# Reading a nanobody interface on ribosomal protein bS20

A leucine sits on a target helix with several nanobody side chains gathered around it. The target is small ribosomal subunit protein bS20 from Erysipelothrix sp., and the binder is a VHH nanobody. Every structure and outcome here is computed, and none rests on measured binding.

Target sequence: MAVIASRKKQVRKNVKKTHHNKHLKSSIRTNVNNFNNAVLANDTELAHQAYKEATKLLDKSVSKNVHNKNFVNRKKSALRKAYNELT

Starting binder: QVQLVESGGGLVQAGGSLRLSCAASGFSDSVEGLRWYRQAPGKEREWVAAINFRTSGTYYADSVKGRFTISRDNAKNTVYLQMNSLKPEDTAVYYCNVVEFDDEPGLIQYWGQGTQVTVSA

Predicted starting complex, target first:
């Protein structure tokens, strides 16, 4: 009984964590896409807004163990360089 | 390695039309889209239009909205700029430009050699 109940609790936690991780990854992808579209459209204001949001979500992904720190650092560096070259 | 070749420029009377082509090769997964810029003598280069390769979204400078249309032929790996209702102020060298968002080098830009568009009054 205790083993079965513990297994059910762990399954519910895994499903909730998986759903949260997919939402966070999707939000990062959305904001990186918004940034890239703003660069394509030469829209520095929208590029700045999307850069800030993508960076924030990337940092959050490390604290939530969705992405490792090396991946996030590389992505942030690329976004920063692209933003600096736009302005 | 990305290579870009513009064509389709020429002399046209005001009110006329031209279609520019940008033949592109060497694209990688990091290439997000293609932009058209133009530069008139003595002026700074001006952004004109862009297309996002992943979404097919299109974007236009206010000065050309409703007159210019950017499109892509994936089969020929070619991007077009259809220019209608041309005005003398559209006279410029038109360049296609590709941006690559790479994780390591950041933003890399590739430019074609340009094609001249001249619109006579």
């Amino acid at each position: 009984m205790a083993v079965i109940a513990s297994r059910k609790k762990q399954v519910r936690k895994n499903v909730k964590k998986t759903h949260h991780n997919k939402h966070l990854k999707s939000s990062i992808r959305t904001n990186v896409n918004n940034f890239n579209n703003a660069v394509l459209a030469n829209d520095t204001e929208l590029a700045h807004q999307a850069y800030k949001e993508a960076t924030k979500l990337l940092d959050k992904s490390v604290s939530k163990n969705v992405h490792n720190k090396n991946f996030v650092n590389r992505k942030k560096s690329a976004l920063r360089k692209a933003y600096n070259e736009l302005t | 390695q990305v290579q870009l070749v513009e064509s389709g420029g020429g002399l046209v009377q005001a009110g006329g039309s031209l279609r520019l082509s940008c033949a592109a090769s060497g694209f990688s997964d990091s290439v997000e889209g293609l932009r058209w810029y133009r530069q008139a003598p003595g002026k700074e280069r001006e952004w004109v239009a862009a297309i996002n390769f992943r979404t097919s979204g299109t974007y236009y400078a206010d000065s050309v909205k409703g007159r210019f249309t950017i499109s892509r032929d994936n089969a020929k790996n070619t991007v077009y700029l259809q220019m209608n209702s041309l005005k003398p102020e559209d006279t410029a060298v038109y360049y296609c430009n590709v941006v690559e968002f790479d994780d390591e080098p950041g933003l890399i830009q590739y430019w074609g050699q340009g094609t001249q568009v001249t619109v006579s009054a």

Numbering runs sequentially along each chain, without an antibody scheme. That leucine is the target's Leu40, met at the outset by the binder's Arg35, Trp47, Ala50 and Asn52. Each step makes substitutions in the binder's parent sequence, the best design so far, and is compared with it.

## Isoleucine in place of Arg35

Does isoleucine in place of Arg35, in CDR1, leave affinity intact? Yes, predicted affinity is about the same. Arginine hydrogen-bonds to the backbone of target Val39 and packs against Leu40. Isoleucine keeps only the packing, which its branched hydrocarbon may do well enough to compensate. The parent stays.

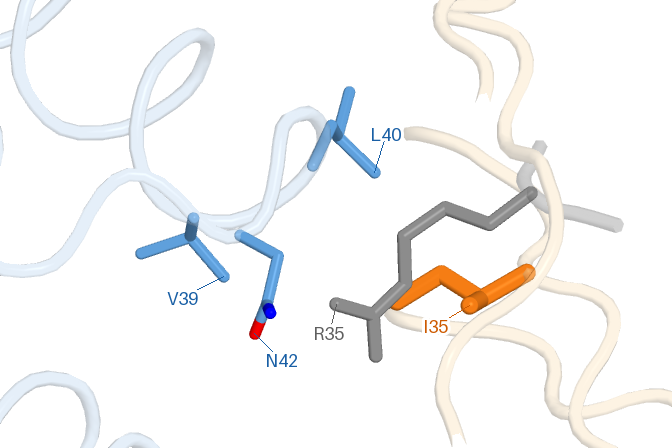
Isoleucine (new, orange) in place of Arg35 (old, gray), with target Val39, Leu40 and Asn42 in blue. In every panel, a dashed line is a polar contact in that particular model; only those that persist from model to model count as bonds in the text.

## Threonine in place of Gly33

Say what threonine in place of Gly33, also in CDR1, does to the interaction. It is predicted to loosen it. Glycine just grazes target Leu40, while the variant has no reliable placement. A side chain here may crowd the interface or strain the loop, and we keep glycine.

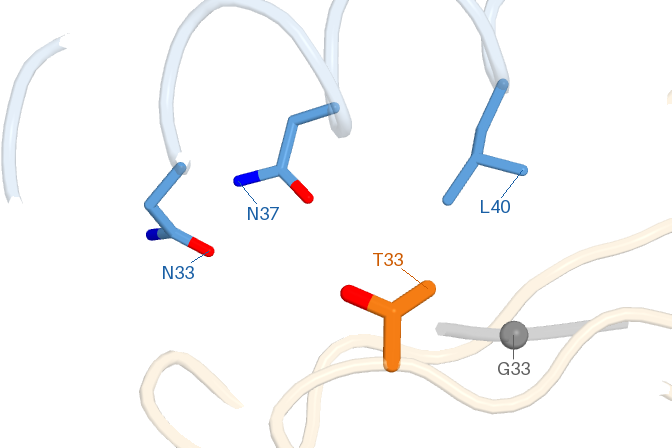
Threonine in place of Gly33, with target Asn33, Asn37 and Leu40.

## Alanine, asparagine and arginine in place of Gly33, Asp103 and Leu107

Which way does affinity move with alanine in place of Gly33 and, in CDR3, asparagine in place of Asp103 and arginine in place of Leu107? Downward, by prediction. In the parent, Gly33 brushes target Leu40, Asp103 brushes Arg74 and Lys75, and Leu107 rests on Ala82. The variant's position is uncertain, and no single substitution can be blamed. None is kept.

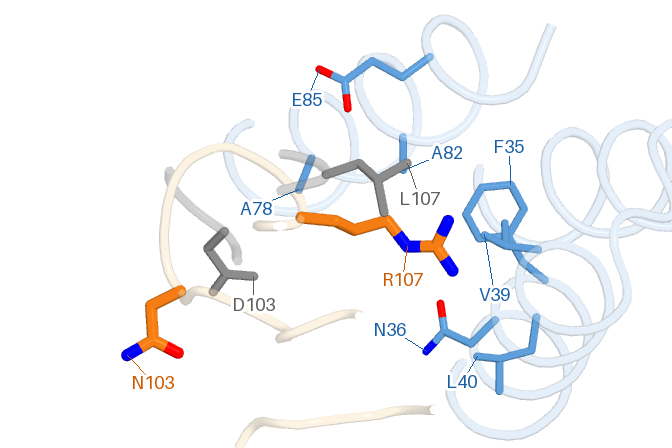
Arginine in place of Leu107 and asparagine in place of Asp103, laid onto the parent's pose, with target residues including Val39, Ala82 and Glu85.

## Tyrosine in place of Gly33

Is the variant with tyrosine in place of Gly33 worse at binding than the parent? Yes, it is computed to be worse. Glycine's faint touch on target Leu40 gives way to no dependable pose. A ring seems no easier to accommodate than threonine, so glycine stays.

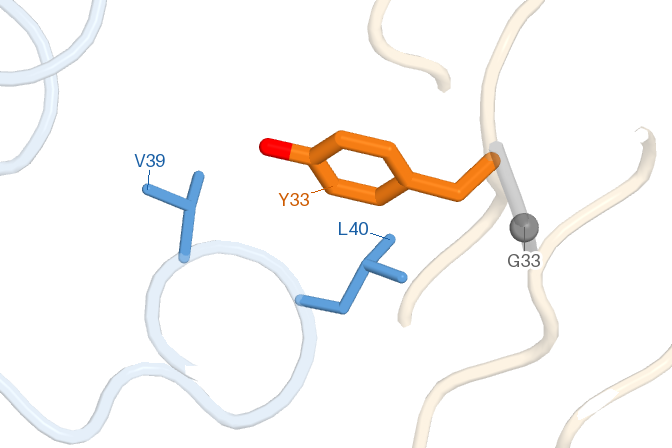
Tyrosine in place of Gly33, with target Val39 and Leu40.

## Threonine in place of Phe101

Suppose CDR3 had threonine in place of Phe101. Would this be a poorer binder? Yes, a poorer one is predicted. The ring lies against target Phe35 and Asn36, and without it the binder cannot be placed with confidence. Small, polar threonine probably covers too little of the helix. We keep phenylalanine.

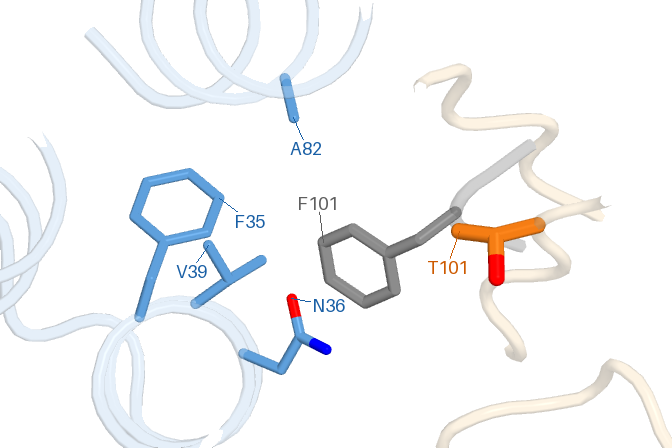
Threonine in place of Phe101, laid onto the parent's pose, with target Phe35, Asn36, Val39 and Ala82.

## Isoleucine in place of Gly106

So if I introduce isoleucine in place of Gly106, in CDR3, does binding go down? No, predicted binding holds about steady. Glycine scarcely reaches target Ala78, whereas isoleucine packs against Lys75, Ala78 and Leu79. The pose also shifts, which may offset the added hydrophobic contact. The parent is unchanged.

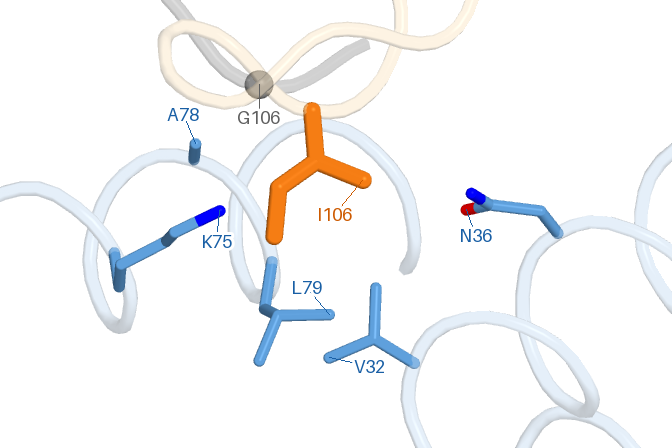
Isoleucine in place of Gly106, the old binder laid onto the new pose, with target residues including Lys75, Ala78 and Leu79.

## Serine, histidine and phenylalanine in place of Tyr59, Phe101 and Asp103

Does affinity survive serine in place of Tyr59 in CDR2, histidine in place of Phe101 and phenylalanine in place of Asp103? No, predicted affinity drops. Tyr59 covers target Ala41, Phe101 meets Phe35 and Asn36, and Asp103 skims Arg74 and Lys75. No trustworthy pose emerges for the variant. Altering both packing rings may be costly, but the effects cannot be separated. The set is dropped.

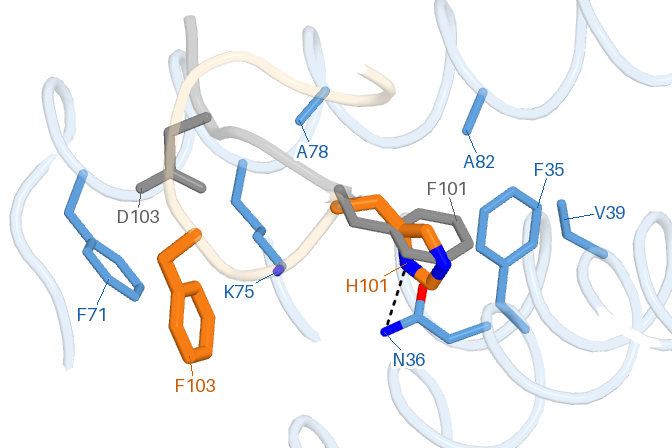
Histidine in place of Phe101 and phenylalanine in place of Asp103, with target residues including Phe35, Asn36 and Lys75.

## Serine in place of Asp102

What does serine in place of Asp102, in CDR3, do to the interaction? It tightens it, in the prediction. Aspartate has no lasting target contact and serine only brushes target Ala78, so the contacts do not explain the gain. Serine enters the parent sequence.

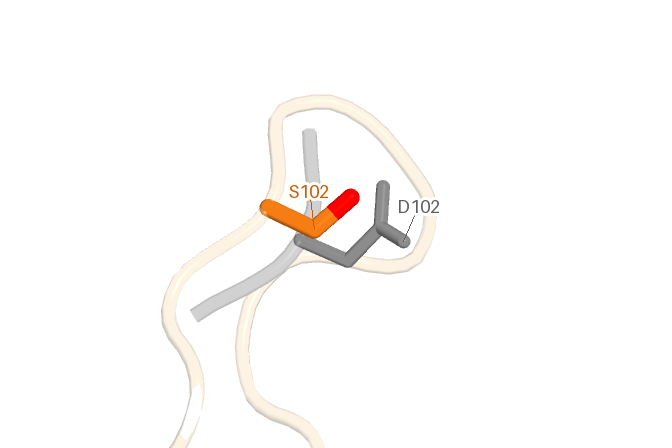
Serine in place of Asp102, with no target residue close enough to draw.

## Leucine in place of Phe101

Where does affinity go with leucine in place of Phe101? Predicted affinity goes down. The ring now packs against target Asn36 and Val39, while the leucine variant finds no convincing pose. Taken with threonine, this suggests that the position needs a broad, flat surface as well as hydrophobicity. Phenylalanine remains.

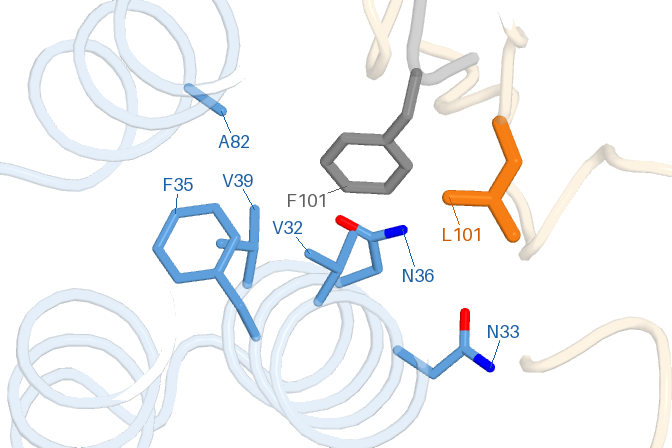
Leucine in place of Phe101, with target residues including Phe35, Asn36 and Val39.

## Glutamate in place of Gln109

Is the variant with glutamate in place of Gln109, in CDR3, a worse binder than the parent? Yes, it is predicted to be. Glutamine lightly touches target Glu85, and the variant's placement is unresolved. Repulsion between neighbouring carboxylates is a plausible cause. We keep the neutral amide.

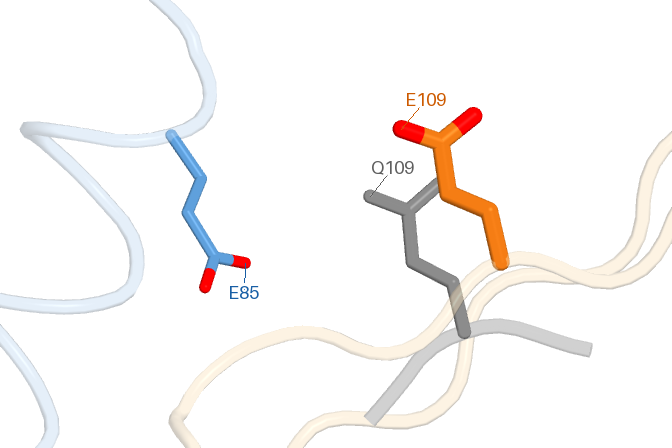
Glutamate in place of Gln109, with target Glu85.

## Tyrosine in place of Leu107

Suppose we had tyrosine in place of Leu107. Would the binder be poorer? No, it is predicted to be better. Leucine packs against target Ala82 and Glu85. Tyrosine keeps both, reaches Ala78 and hydrogen-bonds to Glu85. Small alanines plausibly leave room for a ring to lie along this helix. Elsewhere, binder Arg54 gains contact with target Asn33, and binder Phe101 loses Val39. Tyrosine is carried forward.

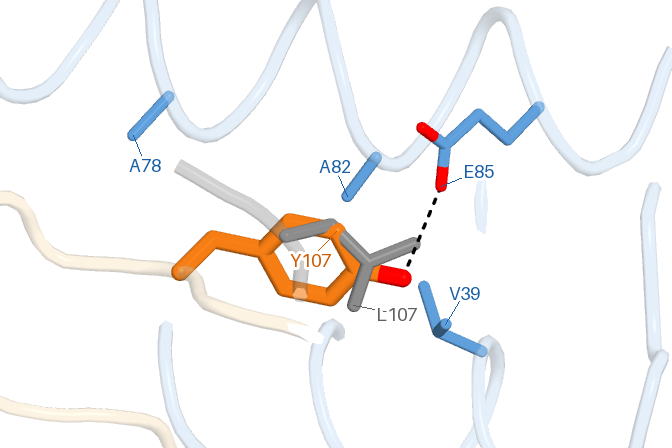
Tyrosine in place of Leu107, with target Val39, Ala78, Ala82 and Glu85.

## Lysine in place of Arg35

If I introduce lysine in place of Arg35, does binding go down? Yes, predicted binding falls sharply. Lysine still packs against target Leu40 but loses the hydrogen bond to Val39's backbone. Binder Tyr37 gains a hydrogen bond to target Glu85, yet binder Trp47 loses its bond to Leu40's backbone, Gln109 its bond to Glu85, and Arg54 its contact with Asn33. Since isoleucine managed without the Val39 bond, the wider disturbance is the likelier cause. Arginine stays.

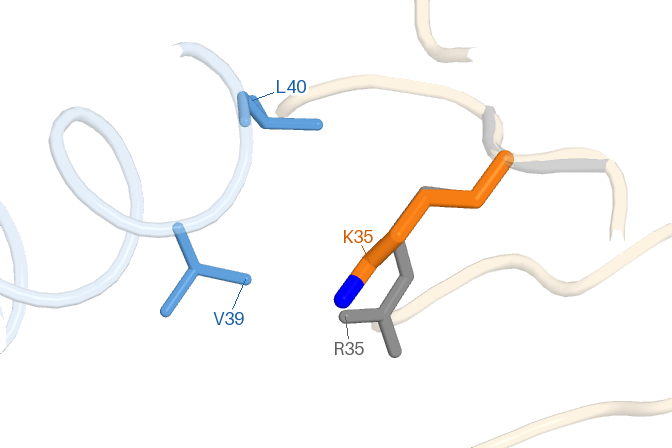
Lysine in place of Arg35, the old binder laid onto the new pose, with target Val39 and Leu40.

## Tryptophan in place of Tyr59

Does tryptophan in place of Tyr59 leave affinity unchanged? No, predicted affinity increases. In this parent, tyrosine hydrogen-bonds to target Asn37 and packs against Ala41. Tryptophan gives up the bond but spreads across Asn37, Leu40 and Ala41, and that wider cover appears to be worth more. Binder Phe101 also regains target Val39, while Arg54 leaves Asn33. Tryptophan joins the parent.

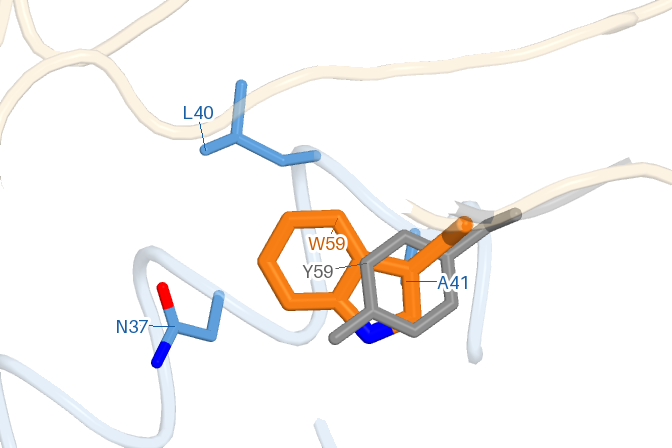
Tryptophan in place of Tyr59, with target Asn37, Leu40 and Ala41.

## Serine, glycine and tyrosine in place of Thr55, Ser56 and Trp59

Say what serine in place of Thr55, glycine in place of Ser56 and tyrosine in place of Trp59 do together in CDR2. They greatly loosen the modelled interaction. Positions 55 and 56 have no steady target contact before or after, while the ring at 59 retreats from target Asn37, Leu40 and Ala41 to Ala41 alone. Binder Glu32 loses target Asn36, Val99 loses Leu40, and Trp47 loses its bond to Leu40's backbone. The smaller ring probably contributes, though a more flexible loop may too. We keep the parent.

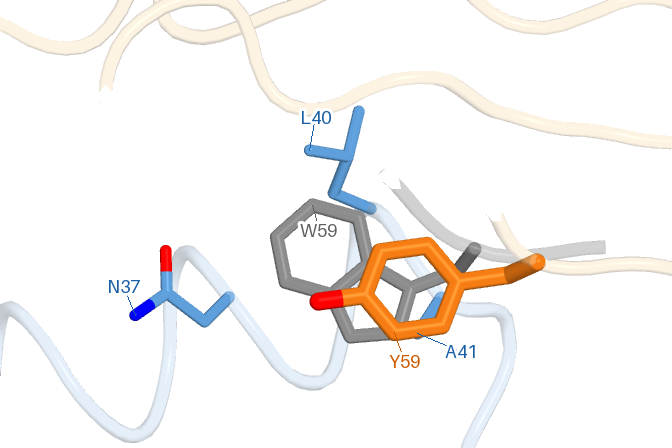
Tyrosine in place of Trp59, with target Asn37, Leu40 and Ala41.

## Alanine, proline and arginine in place of Gly33, Ile51 and Tyr107

Which direction does affinity take with alanine in place of Gly33, proline in place of CDR2's Ile51 and arginine in place of Tyr107? Steeply downward, by computation. The binder adopts a different pose. Positions 33 and 51 both grazed target Leu40, but alanine now has no steady contact and proline's backbone hydrogen-bonds to Asn37. Tyrosine lay along target Ala78, Lys81, Ala82 and Glu85, whereas arginine merely brushes Asn36. Any of the three could drive the rearrangement, and none is kept.

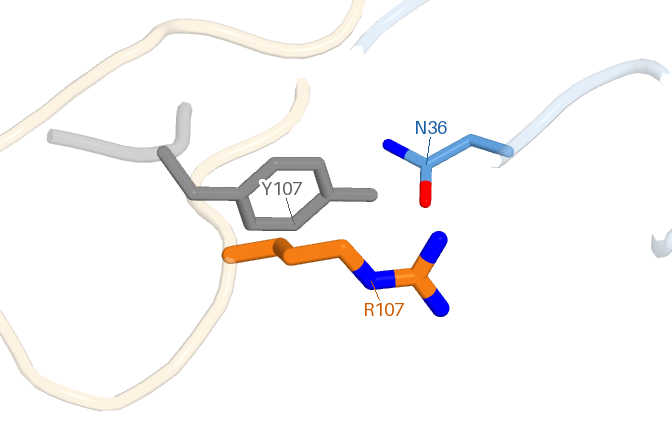
Arginine in place of Tyr107, the old binder laid onto the new pose, with target Asn36.

## Lysine in place of Arg35, alongside Trp59

With Trp59 present, is lysine in place of Arg35 worse than the parent? Yes, worse in the prediction. This time lysine keeps both the bond to target Val39's backbone and the packing on Leu40, although binder Val99 loses Leu40. Lysine's own contacts do not explain the decline, and positive charge alone seems insufficient here. Arginine is retained.

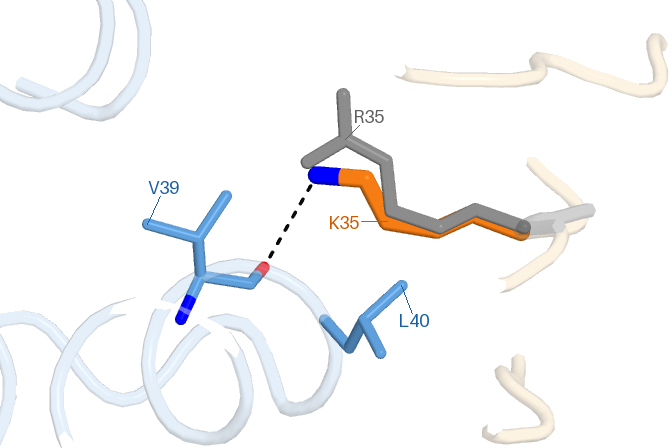
Lysine in place of Arg35, with target Val39 and Leu40.

## Leucine in place of Gly33

Suppose leucine stood in place of Gly33. Would the binder be poorer? Yes, a much poorer one is predicted. Glycine's slight contact with target Leu40 is replaced by no credible pose. Polar, aromatic and aliphatic side chains have all fared badly here, pointing to limited space or a backbone shape that needs glycine. Glycine stays.

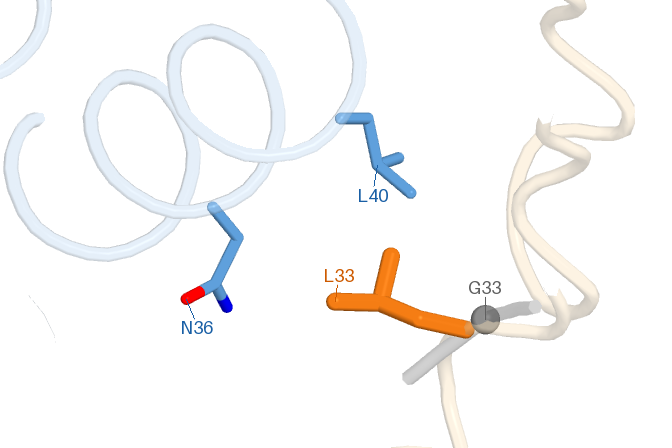
Leucine in place of Gly33, with target Asn36 and Leu40.

## Aspartate in place of Glu32 and Ser102, glycine in place of Asp103

So if I introduce aspartate in place of CDR1's Glu32, aspartate in place of Ser102 and glycine in place of Asp103, does binding go down? No, predicted binding goes up. The shorter Asp32 gives up contact with target Asn36, and Gly103 loses aspartate's light touches on Phe71, Arg74 and Lys75. Where serine had no steady contact, Asp102 forms a salt bridge with target Lys75, and binder Phe101 now reaches Leu40. The starting Asp102 made no such bridge, so a flexible glycine next door may help position it, though no substitution is isolated. All three are kept.

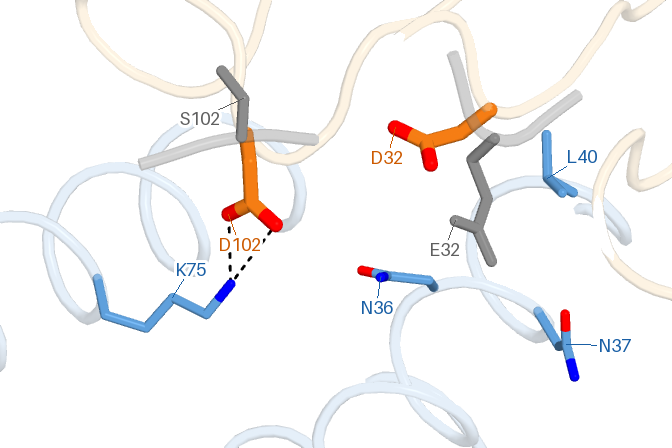
Aspartate in place of Glu32 and of Ser102, with target Asn36, Asn37, Leu40 and Lys75.

## The resulting design and what bS20 wants

That last variant is the best overall, with a confidently modelled interface and far better predicted binding than the start. It carries Asp32, Trp59, Gly103 and Tyr107, with position 102 back at its original aspartate.

Final binder: QVQLVESGGGLVQAGGSLRLSCAASGFSDSVDGLRWYRQAPGKEREWVAAINFRTSGTWYADSVKGRFTISRDNAKNTVYLQMNSLKPEDTAVYYCNVVEFDGEPGYIQYWGQGTQVTVSA

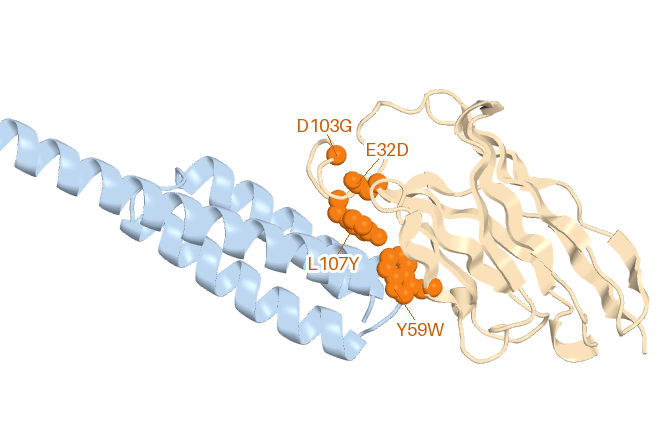
The whole final complex, target pale blue and binder pale orange, with side chains that differ from the start as orange spheres.

The predictions favor surrounding target Leu40, here with binder Arg35, Ala50, Asn52, Trp59 and Phe101. Polar contacts flank that packing: framework Trp47 bonds to Leu40's backbone while resting on Ala41 and Asn42, and Asn52 bonds to Asn37. Trp47, Ala50 and Asn52 are never varied, so their best chemistry remains open.

They also favor broad aromatic side chains: tryptophan at binder position 59 over target Asn37, Leu40 and Ala41, phenylalanine at 101 over Asn36, Val39 and Leu40, and tyrosine at 107 along Ala78, Lys81, Ala82 and Glu85, with a backbone hydrogen bond to Lys81. Aspartate at 102 suits target Lys75 in the final loop, though its benefit depends on context.

The predictions argue against replacing binder Gly33, shrinking Phe101 or putting an acid at 109 beside target Glu85. At binder position 35, they favor arginine or, on the starting sequence, isoleucine, and lysine is the side chain to avoid.